# Tuning a minibinder against a Pseudomonadaceae protein adenylyltransferase

An aspartate stands out at this site, a negative charge on a target helix right beside a run of leucine, alanine and isoleucine. The target is a protein adenylyltransferase from Pseudomonadaceae, possibly just one domain, and the 65-residue binder meets it with two helices. All structures and binding changes here are computed predictions, not laboratory observations.

Target sequence: MAEPSDPPHGPGVDDHYYVAGYTVEDDPFVDANGVLLNNLGLTDTASLSVAEADLSSARLIELLENPIKGEFSLAHLCAIHGHIFQDVYPWAGQPRLVDTGKGDTMFLPHQLIEERFRGVTERLSRTRFLSDLHGDLEAFSNEAGTVFAEINHIHTFREGNGRTQREFLALLAARAGFEISWAGVSDRAMIEACAEARQLHEPSCRKLIRLIKLNATRLVTY

Starting binder: MRLRFLAEAIRFLGRVIERYRRMLAGMSPNASAGARRMLERIIAFLERLRRKLYEKYIRQYARER

Predicted structure:
Amino acid sequence: MAEPSDPPHGPGVDDHYYVAGYTVEDDPFVDANGVLLNNLGLTDTASLSVAEADLSSARLIELLENPIKGEFSLAHLCAIHGHIFQDVYPWAGQPRLVDTGKGDTMFLPHQLIEERFRGVTERLSRTRFLSDLHGDLEAFSNEAGTVFAEINHIHTFREGNGRTQREFLALLAARAGFEISWAGVSDRAMIEACAEARQLHEPSCRKLIRLIKLNATRLVTY
Amino acid sequence: MRLRFLAEAIRFLGRVIERYRRMLAGMSPNASAGARRMLERIIAFLERLRRKLYEKYIRQYARER
């Protein structure tokens, strides 16, 4: 099974880093050695990665049967994360309390997460959470890609953002009459699309919108 | 859900259940009661989910013939 489309972890490297003067000692979601606090007593990242993949995949299967209802708010995103990661992380469902980056991307300062996500919810309300775009692939993909890029920049959680964000987007897609398959989207393609949205020179959601458009299909159930 | 997806999910859960059953069986007598209870809860959850998917698989199989 391919890992979720969160950026891949290289061997022996957590590719998140602290910014703005934060250190591992400031992060309440890690132990003294920088390993994410977890419910399994695991002390190394490789073992934790295996357990995370197994247990989060099982909880994602549950959501196919019974999606989490909500108002597409930060609280809704947190409820999704909490469900997916409840067996793995004691901090599941909680936004990060430190500032982090990955590669050339510095994510939103954590103090701004709530305010910026309110803006996401407000934007979505203008199309009744994409239901006004029902059946319109072009309009859906444009709006979904723009919103996904913003949520990706907010990067609400210390870990597990990709799977949580994809579930959140799947709920919106269903309101617009679409299903998105990420199976054909490589990690590299996703990384490049999200990087385009945040690049300094001519930032654009074009690649992300294209990925969504090419991988969305109309829901069969009328 | 498609029968192929259900079959794959059922097999996946079987492998994961076995992994955590082995982990529980190999747990040191000195391991905390909390860690043991957590593994037991995880296994129970996985078994419940697998059973639910198997019931759905049977219903879907009957429908598709």
């Amino acid at each position: 099974m391919a890992e979720p489309s969160d950026p891949p972890h290289g061997p022996g490297v957590d590719d998140h880093y602290y910014v703005a003067g934060y250190t591992v000692e400031d992060d309440p979601f890690v132990d003294a050695n920088g390993v994410l606090l977890n419910n399994l007593g695991l002390t190394d990242t490789a073992s934790l990665s295996v357990a995370e993949a197994d247990l989060s995949s099982a909880r994602l299967i549950e959501l196919l049967e019974n999606p989490i209802k909500g108002e597409f708010s930060l609280a809704h995103l947190c409820a999704i994360h909490g469900h997916i990661f409840q067996d793995v992380y004691p901090w599941a469902g909680q936004p990060r309390l430190v500032d982090t980056g990955k590669g050339d991307t510095m994510f939103l300062p954590h103090q701004l997460i709530e305010e910026r996500f309110r803006g996401v919810t407000e934007r979505l309300s203008r199309t009744r959470f994409l239901s006004d775009l029902h059946g319109d692939l072009e309009a859906f993909s444009n709006e979904a890609g723009t919103v996904f890029a913003e949520i990706n920049h907010i990067h609400t959680f210390r870990e597990g953002n990709g799977r949580t964000q994809r579930e959140f987007l799947a709920l919106l897609a269903a309101r617009a009459g679409f299903e998105i398959s990420w199976a054909g989207v490589s990690d590299r393609a996703m990384i490049e699309a999200c990087a385009e949205a945040r690049q300094l020179h001519e930032p654009s959601c074009r690649k992300l919108i294209r990925l969504i458009k090419l991988n969305a299909t109309r829901l069969v159930t009328y | 859900m498609r029968l192929r997806f259900l079959a794959e999910a059922i097999r996946f859960l079987g492998r994961v259940i076995e992994r955590y059953r082995r982990m529980l069986a190999g747990m040191s007598p000195n391991a905390s009661a909390g860690a043991r209870r957590m593994l037991e809860r995880i296994i129970a959850f996985l078994e419940r989910l697998r059973r639910k998917l198997y019931e759905k698989y049977i219903r879907q199989y009957a429908r598709e013939r």

That aspartate is the target's D54. Every edit is on the binder, and each step is compared with the template, meaning the best design so far.

## Along the target helix, from D54 to L64

Step 1 combines F5L and F45R. F5, on the first helix, rests against the target's L64, while F45, on the second, covers target A58, R59 and E62. The pair seems to hurt predicted binding badly. L5 has no lasting contact, and R45 forms a salt bridge with E62 but sits close to the positive R59. Repulsion and lost aromatic packing probably outweigh the new bridge.

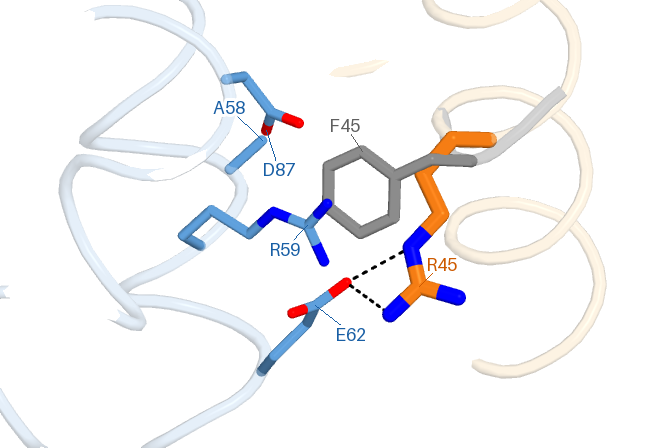
F45R beside target A58, R59, E62 and D87, with the old side chain gray, the new one orange and target residues blue. The close-ups each come from a single predicted structure, whose polar contacts are dashed; the description keeps to bonds found in a majority of the models.

Step 2 tries F12L, L13S and M38K. F12 spans the target's D54, S57 and I61, L13 grazes its A58, and M38 leans on its loop residue N39. This variant is expected to bind less tightly than the template. L12 and S13 fall out of contact and K38 only brushes N39, so thinner packing is a plausible cause.

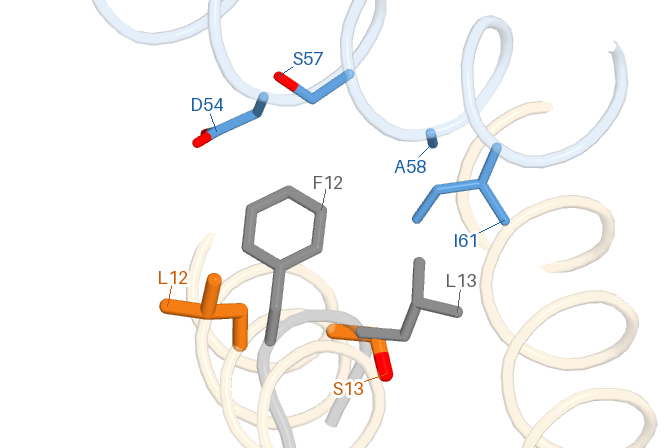
F12L and L13S near target D54, S57, A58 and I61.

Step 3 makes R19Y and L46A. R19 forms a salt bridge with target D54, and L46 lightly touches target L55 and A58. The edits leave the modelled hold looser. Neither new residue keeps a contact. D54 losing its charged partner is the obvious suspect, though L46A may contribute.

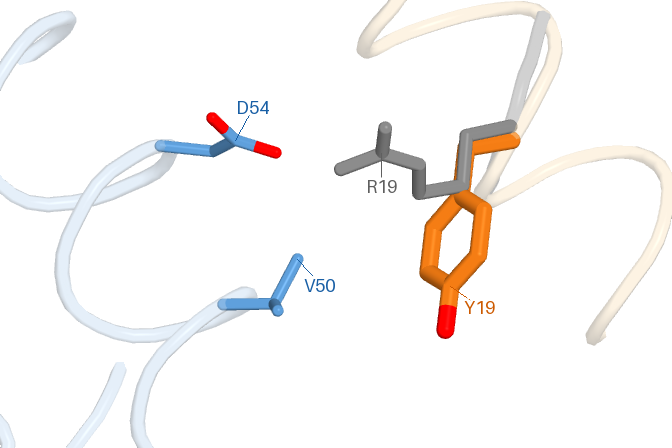
R19Y with target V50 and D54.

Step 4 pairs V16L with L53M. V16 sits against target D54 and L53 against target I61. The predicted binding outlook is positive, and both edits enter the template. L16 still meets D54, M53 only skims I61 and E65, and the binder's F12 loses D54. The larger leucine may fill space better, but the contacts don't really explain the gain.

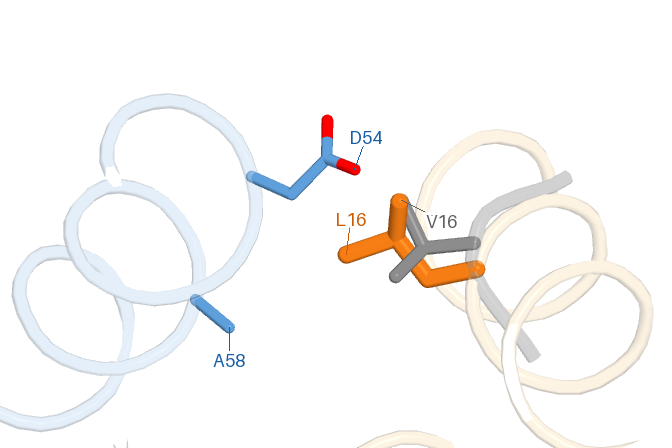
V16L next to target D54 and A58.

## The A58–E62 patch and its flanks

Step 5 brings F45N and L49F. F45 lies over target A58, R59 and E62, with L49 alongside on A58 and I61. According to the prediction, the binder gets worse at holding the target. N45 keeps just a hydrogen bond to E62, and F49 contacts I61 and E62. A ring one turn along apparently cannot replace the one at 45.

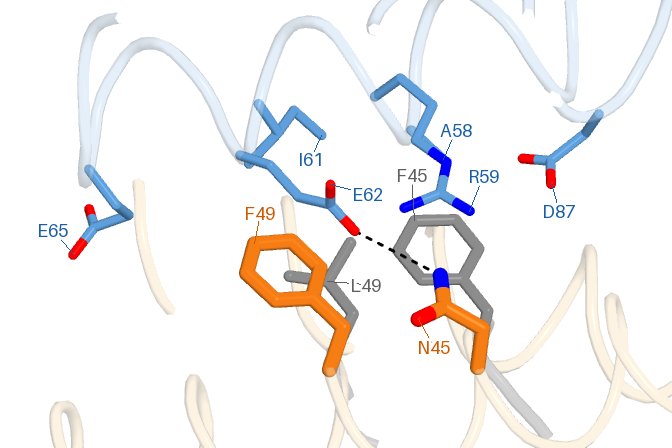
L49F and F45N among target A58, R59, I61, E62, E65 and D87.

Step 6 introduces F5W, L16T and F45E, at positions touching the target's L64, D54 and A58–E62 patch respectively. Predicted binding seems to suffer severely. The complex cannot be modelled reliably, so the new contacts are unknown. A glutamate near the acidic E62 could be unfavorable, but any of the edits may be responsible.

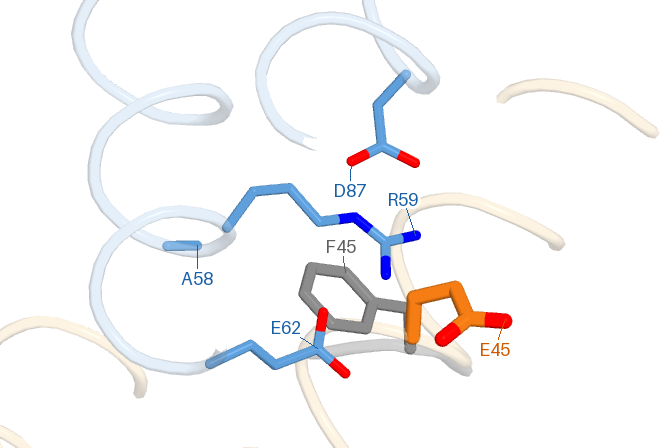
F45E laid onto the earlier design's pose, with target A58, R59, E62 and D87.

Step 7 tests F12L and F45M. F12 now rests on target S57 and I61, and F45 still covers its patch. In the model, this variant may well bind less tightly. L12 makes only glancing contact, and M45 retains R59 alone. Both replacements are hydrophobic, which suggests that the breadth of a ring matters as well as its greasiness.

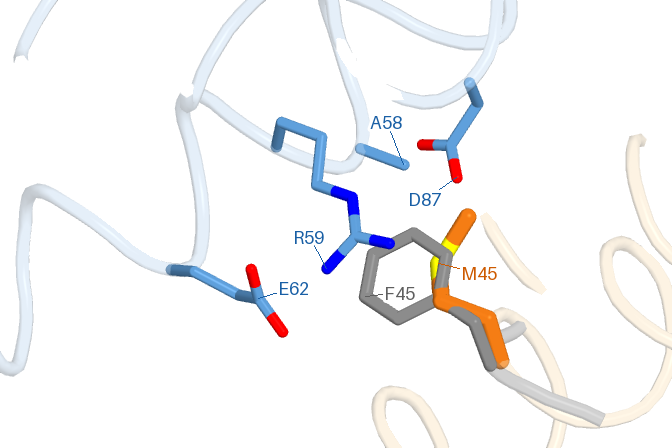
F45M facing target A58, R59, E62 and D87.

## Around D54

Step 8 applies F12Y and L16A, changing the ring on target S57 and I61 and the leucine on target D54. The computed hold ends up far looser. Y12 hydrogen-bonds to D54 and the target's A53 backbone but leaves I61. A16 still touches D54, and the binder's Y20 loses target L55. The new polar bonds likely fail to repay the lost hydrophobic packing.

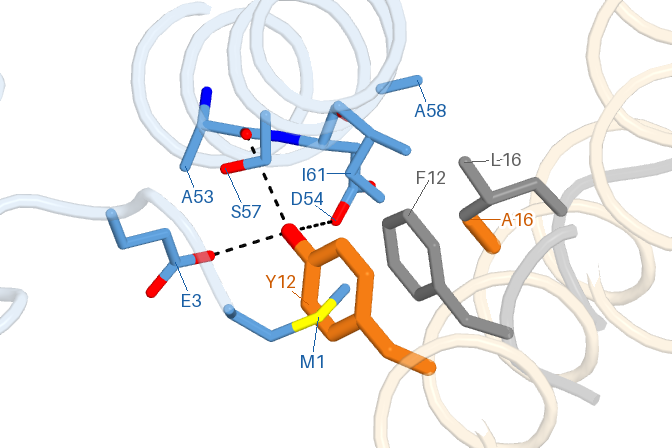
F12Y and L16A with target M1, E3, A53, D54, S57, A58 and I61.

## The N39 loop and the neighboring helix

Step 9 groups N30S, A35P and M38I. N30 is a loop residue with no regular target contact, A35 grazes target N39 and L40, and M38 lies against N39. The modelled outlook for binding is negative. I38 keeps N39, while S30 and P35 stay clear of the target. Proline may disturb the second helix, though no edit is isolated.

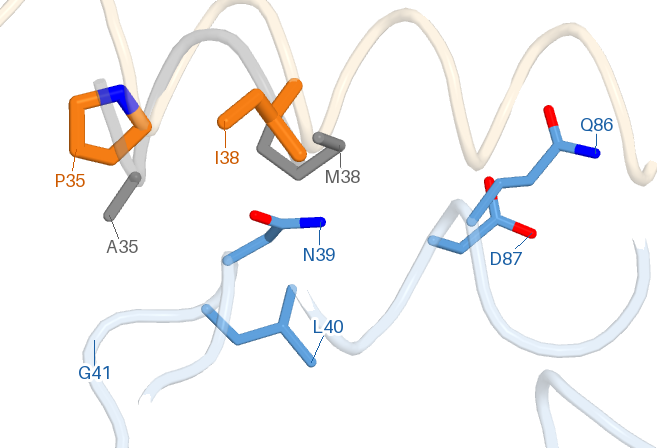
M38I and A35P by target N39, L40, G41, Q86 and D87.

Step 10 makes F5Q and F45Y, replacing the rings on the target's L64 and A58–E62 patch. The prediction has the binder much worse at holding on. Q5 loses L64. Y45 keeps R59 and E62 and hydrogen-bonds to the latter, but gives up A58, while the binder's L49 slips off target I61. Again, a hydrogen bond appears to be poor compensation for nonpolar contact.

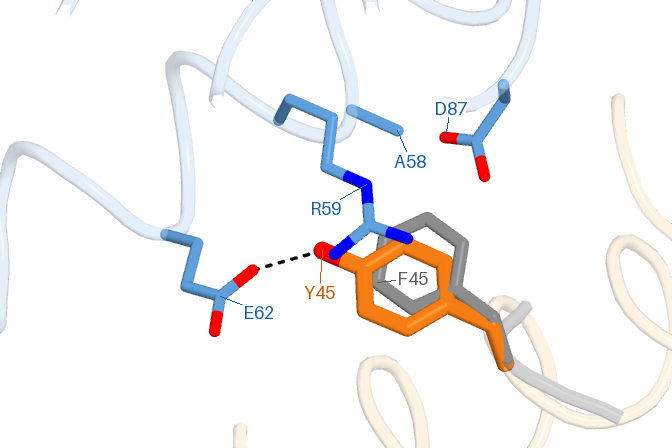
F45Y against target A58, R59, E62 and D87.

Step 11 combines A35V, M38Q and I58D. A35 is at the fringe of target N39 and L40, M38 contacts N39, and the binder's I58 is off the interface. The set seems to help predicted binding, and all of it is carried forward. V35 settles against L40, Q38 keeps N39 while hydrogen-bonding to the target's D87 backbone, and D58 makes no steady contact. The additions at 35 and 38 could explain the gain, but the credit cannot be divided.

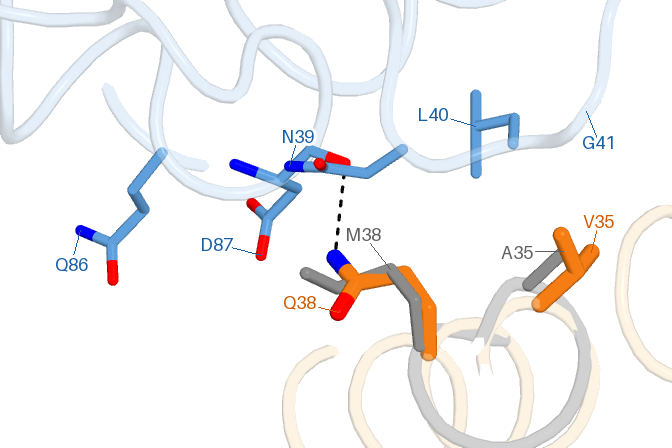
M38Q and A35V with target N39, L40, G41, Q86 and D87.

Step 12 tries L13M and V35F. L13 just reaches target A58, and V35 sits on target L40. This variant is predicted to bind more weakly than the template. M13 now presses on A58 and F35 still meets L40, so the contacts offer no clear reason. The extra bulk may fit poorly.

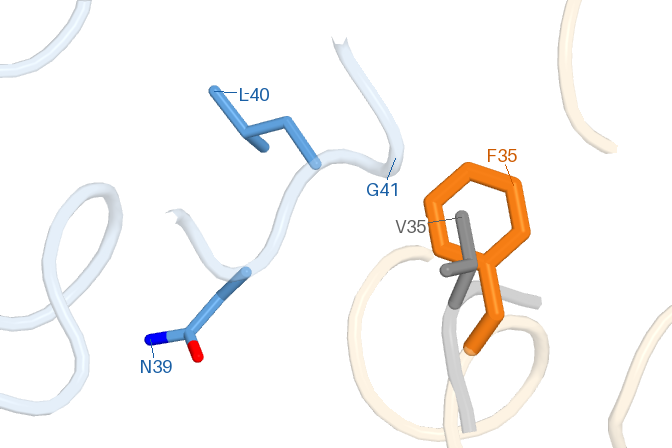
V35F beside target N39, L40 and G41.

## The interface's edges and center

Step 13 makes R2T, R4Q and G26A, at positions with no persistent target contact. They leave the modelled hold about as it was, and the template stays. The new residues don't engage the target either, which probably explains the indifference.

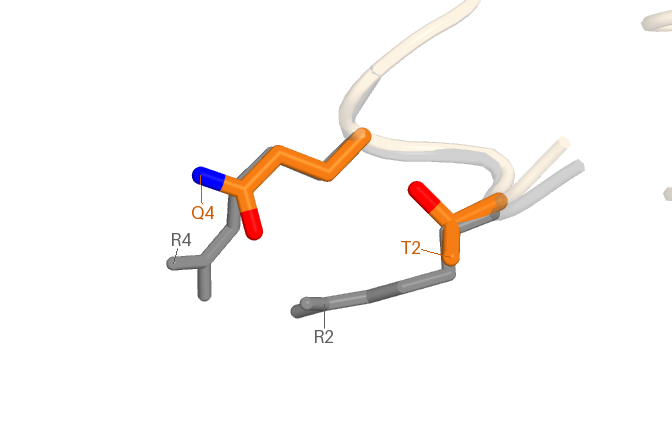
R2T and R4Q, with no target residue close enough to draw.

Step 14 tests F5L, L13V and R19K. F5 contacts target L64, L13 skims target A58, and R19 pairs with target D54. The computed outlook is likely neutral, so the template is unchanged. L5 leaves L64 and brushes the target's M1, V13 grazes target I61, and K19 preserves the salt bridge. Either positive side chain seems to serve D54. Since F5L is tolerated here, F45R looks the likelier culprit in step 1, although the backgrounds differ.

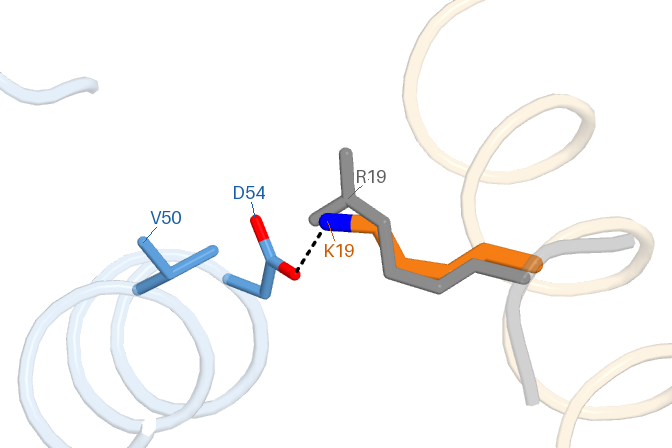
R19K near target V50 and D54.

Step 15 pairs I42K with F45Q. I42 nestles against target L55 and D87, one turn from F45 on the A58–E62 patch. According to the prediction, the binder becomes far worse at gripping the target. No trustworthy placement emerges. Making adjacent hydrophobic positions polar plausibly strips out the center of the interface.

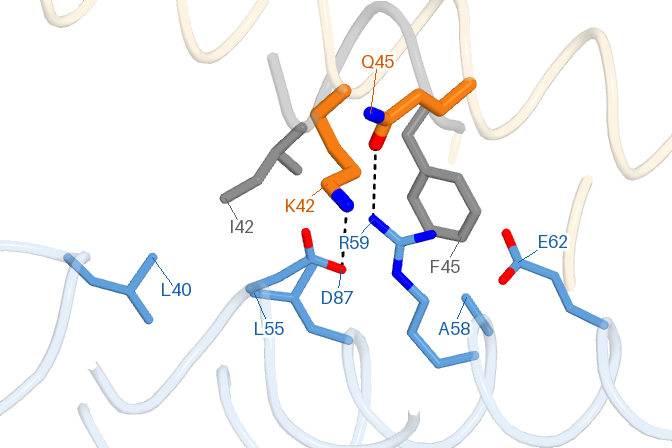
I42K and F45Q with target L40, L55, A58, R59, E62 and D87.

## What this target wants

The best design is the one from step 11, carrying V16L, A35V, M38Q, L53M and I58D. It is predicted to bind better than the start, with a confidently modelled interface.

Final binder: MRLRFLAEAIRFLGRLIERYRRMLAGMSPNASAGVRRQLERIIAFLERLRRKMYEKYDRQYARER

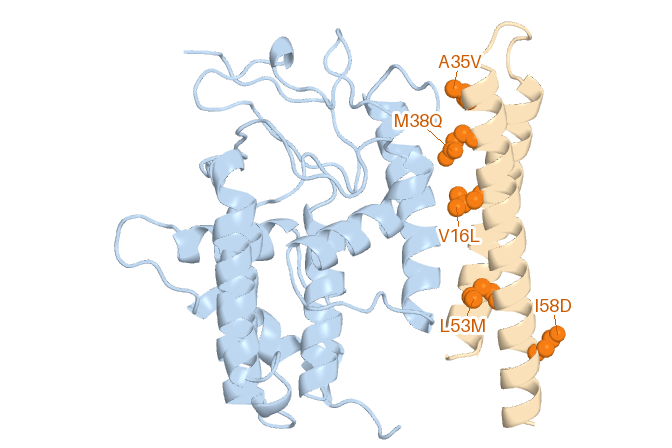
The whole final complex, with the target pale blue, the binder pale orange and side chains that differ from the start as orange spheres.

The predictions favor phenylalanine at binder position 45, over target A58, R59 and E62, and at 12, over target D54, S57 and I61. Every variant replacing either ring fares worse, though always alongside other edits. Around them, the best design uses hydrophobic side chains: L16 by target D54, Y20 and I42 on target L55, and L49 and M53 on target I61.

Polar residues appear to belong where they complement the packing. That means arginine or lysine at 19 for target D54, glutamine at 38 for the target's D87 backbone, and K56, never varied here, for target E65. At 35, valine against target L40 is favored, while the proline and phenylalanine variants lose ground.

The model argues against shrinking position 16, putting charge at 42 or 45, or trading central hydrophobic contact for a hydrogen bond or salt bridge, however inviting the target's acidic residues look.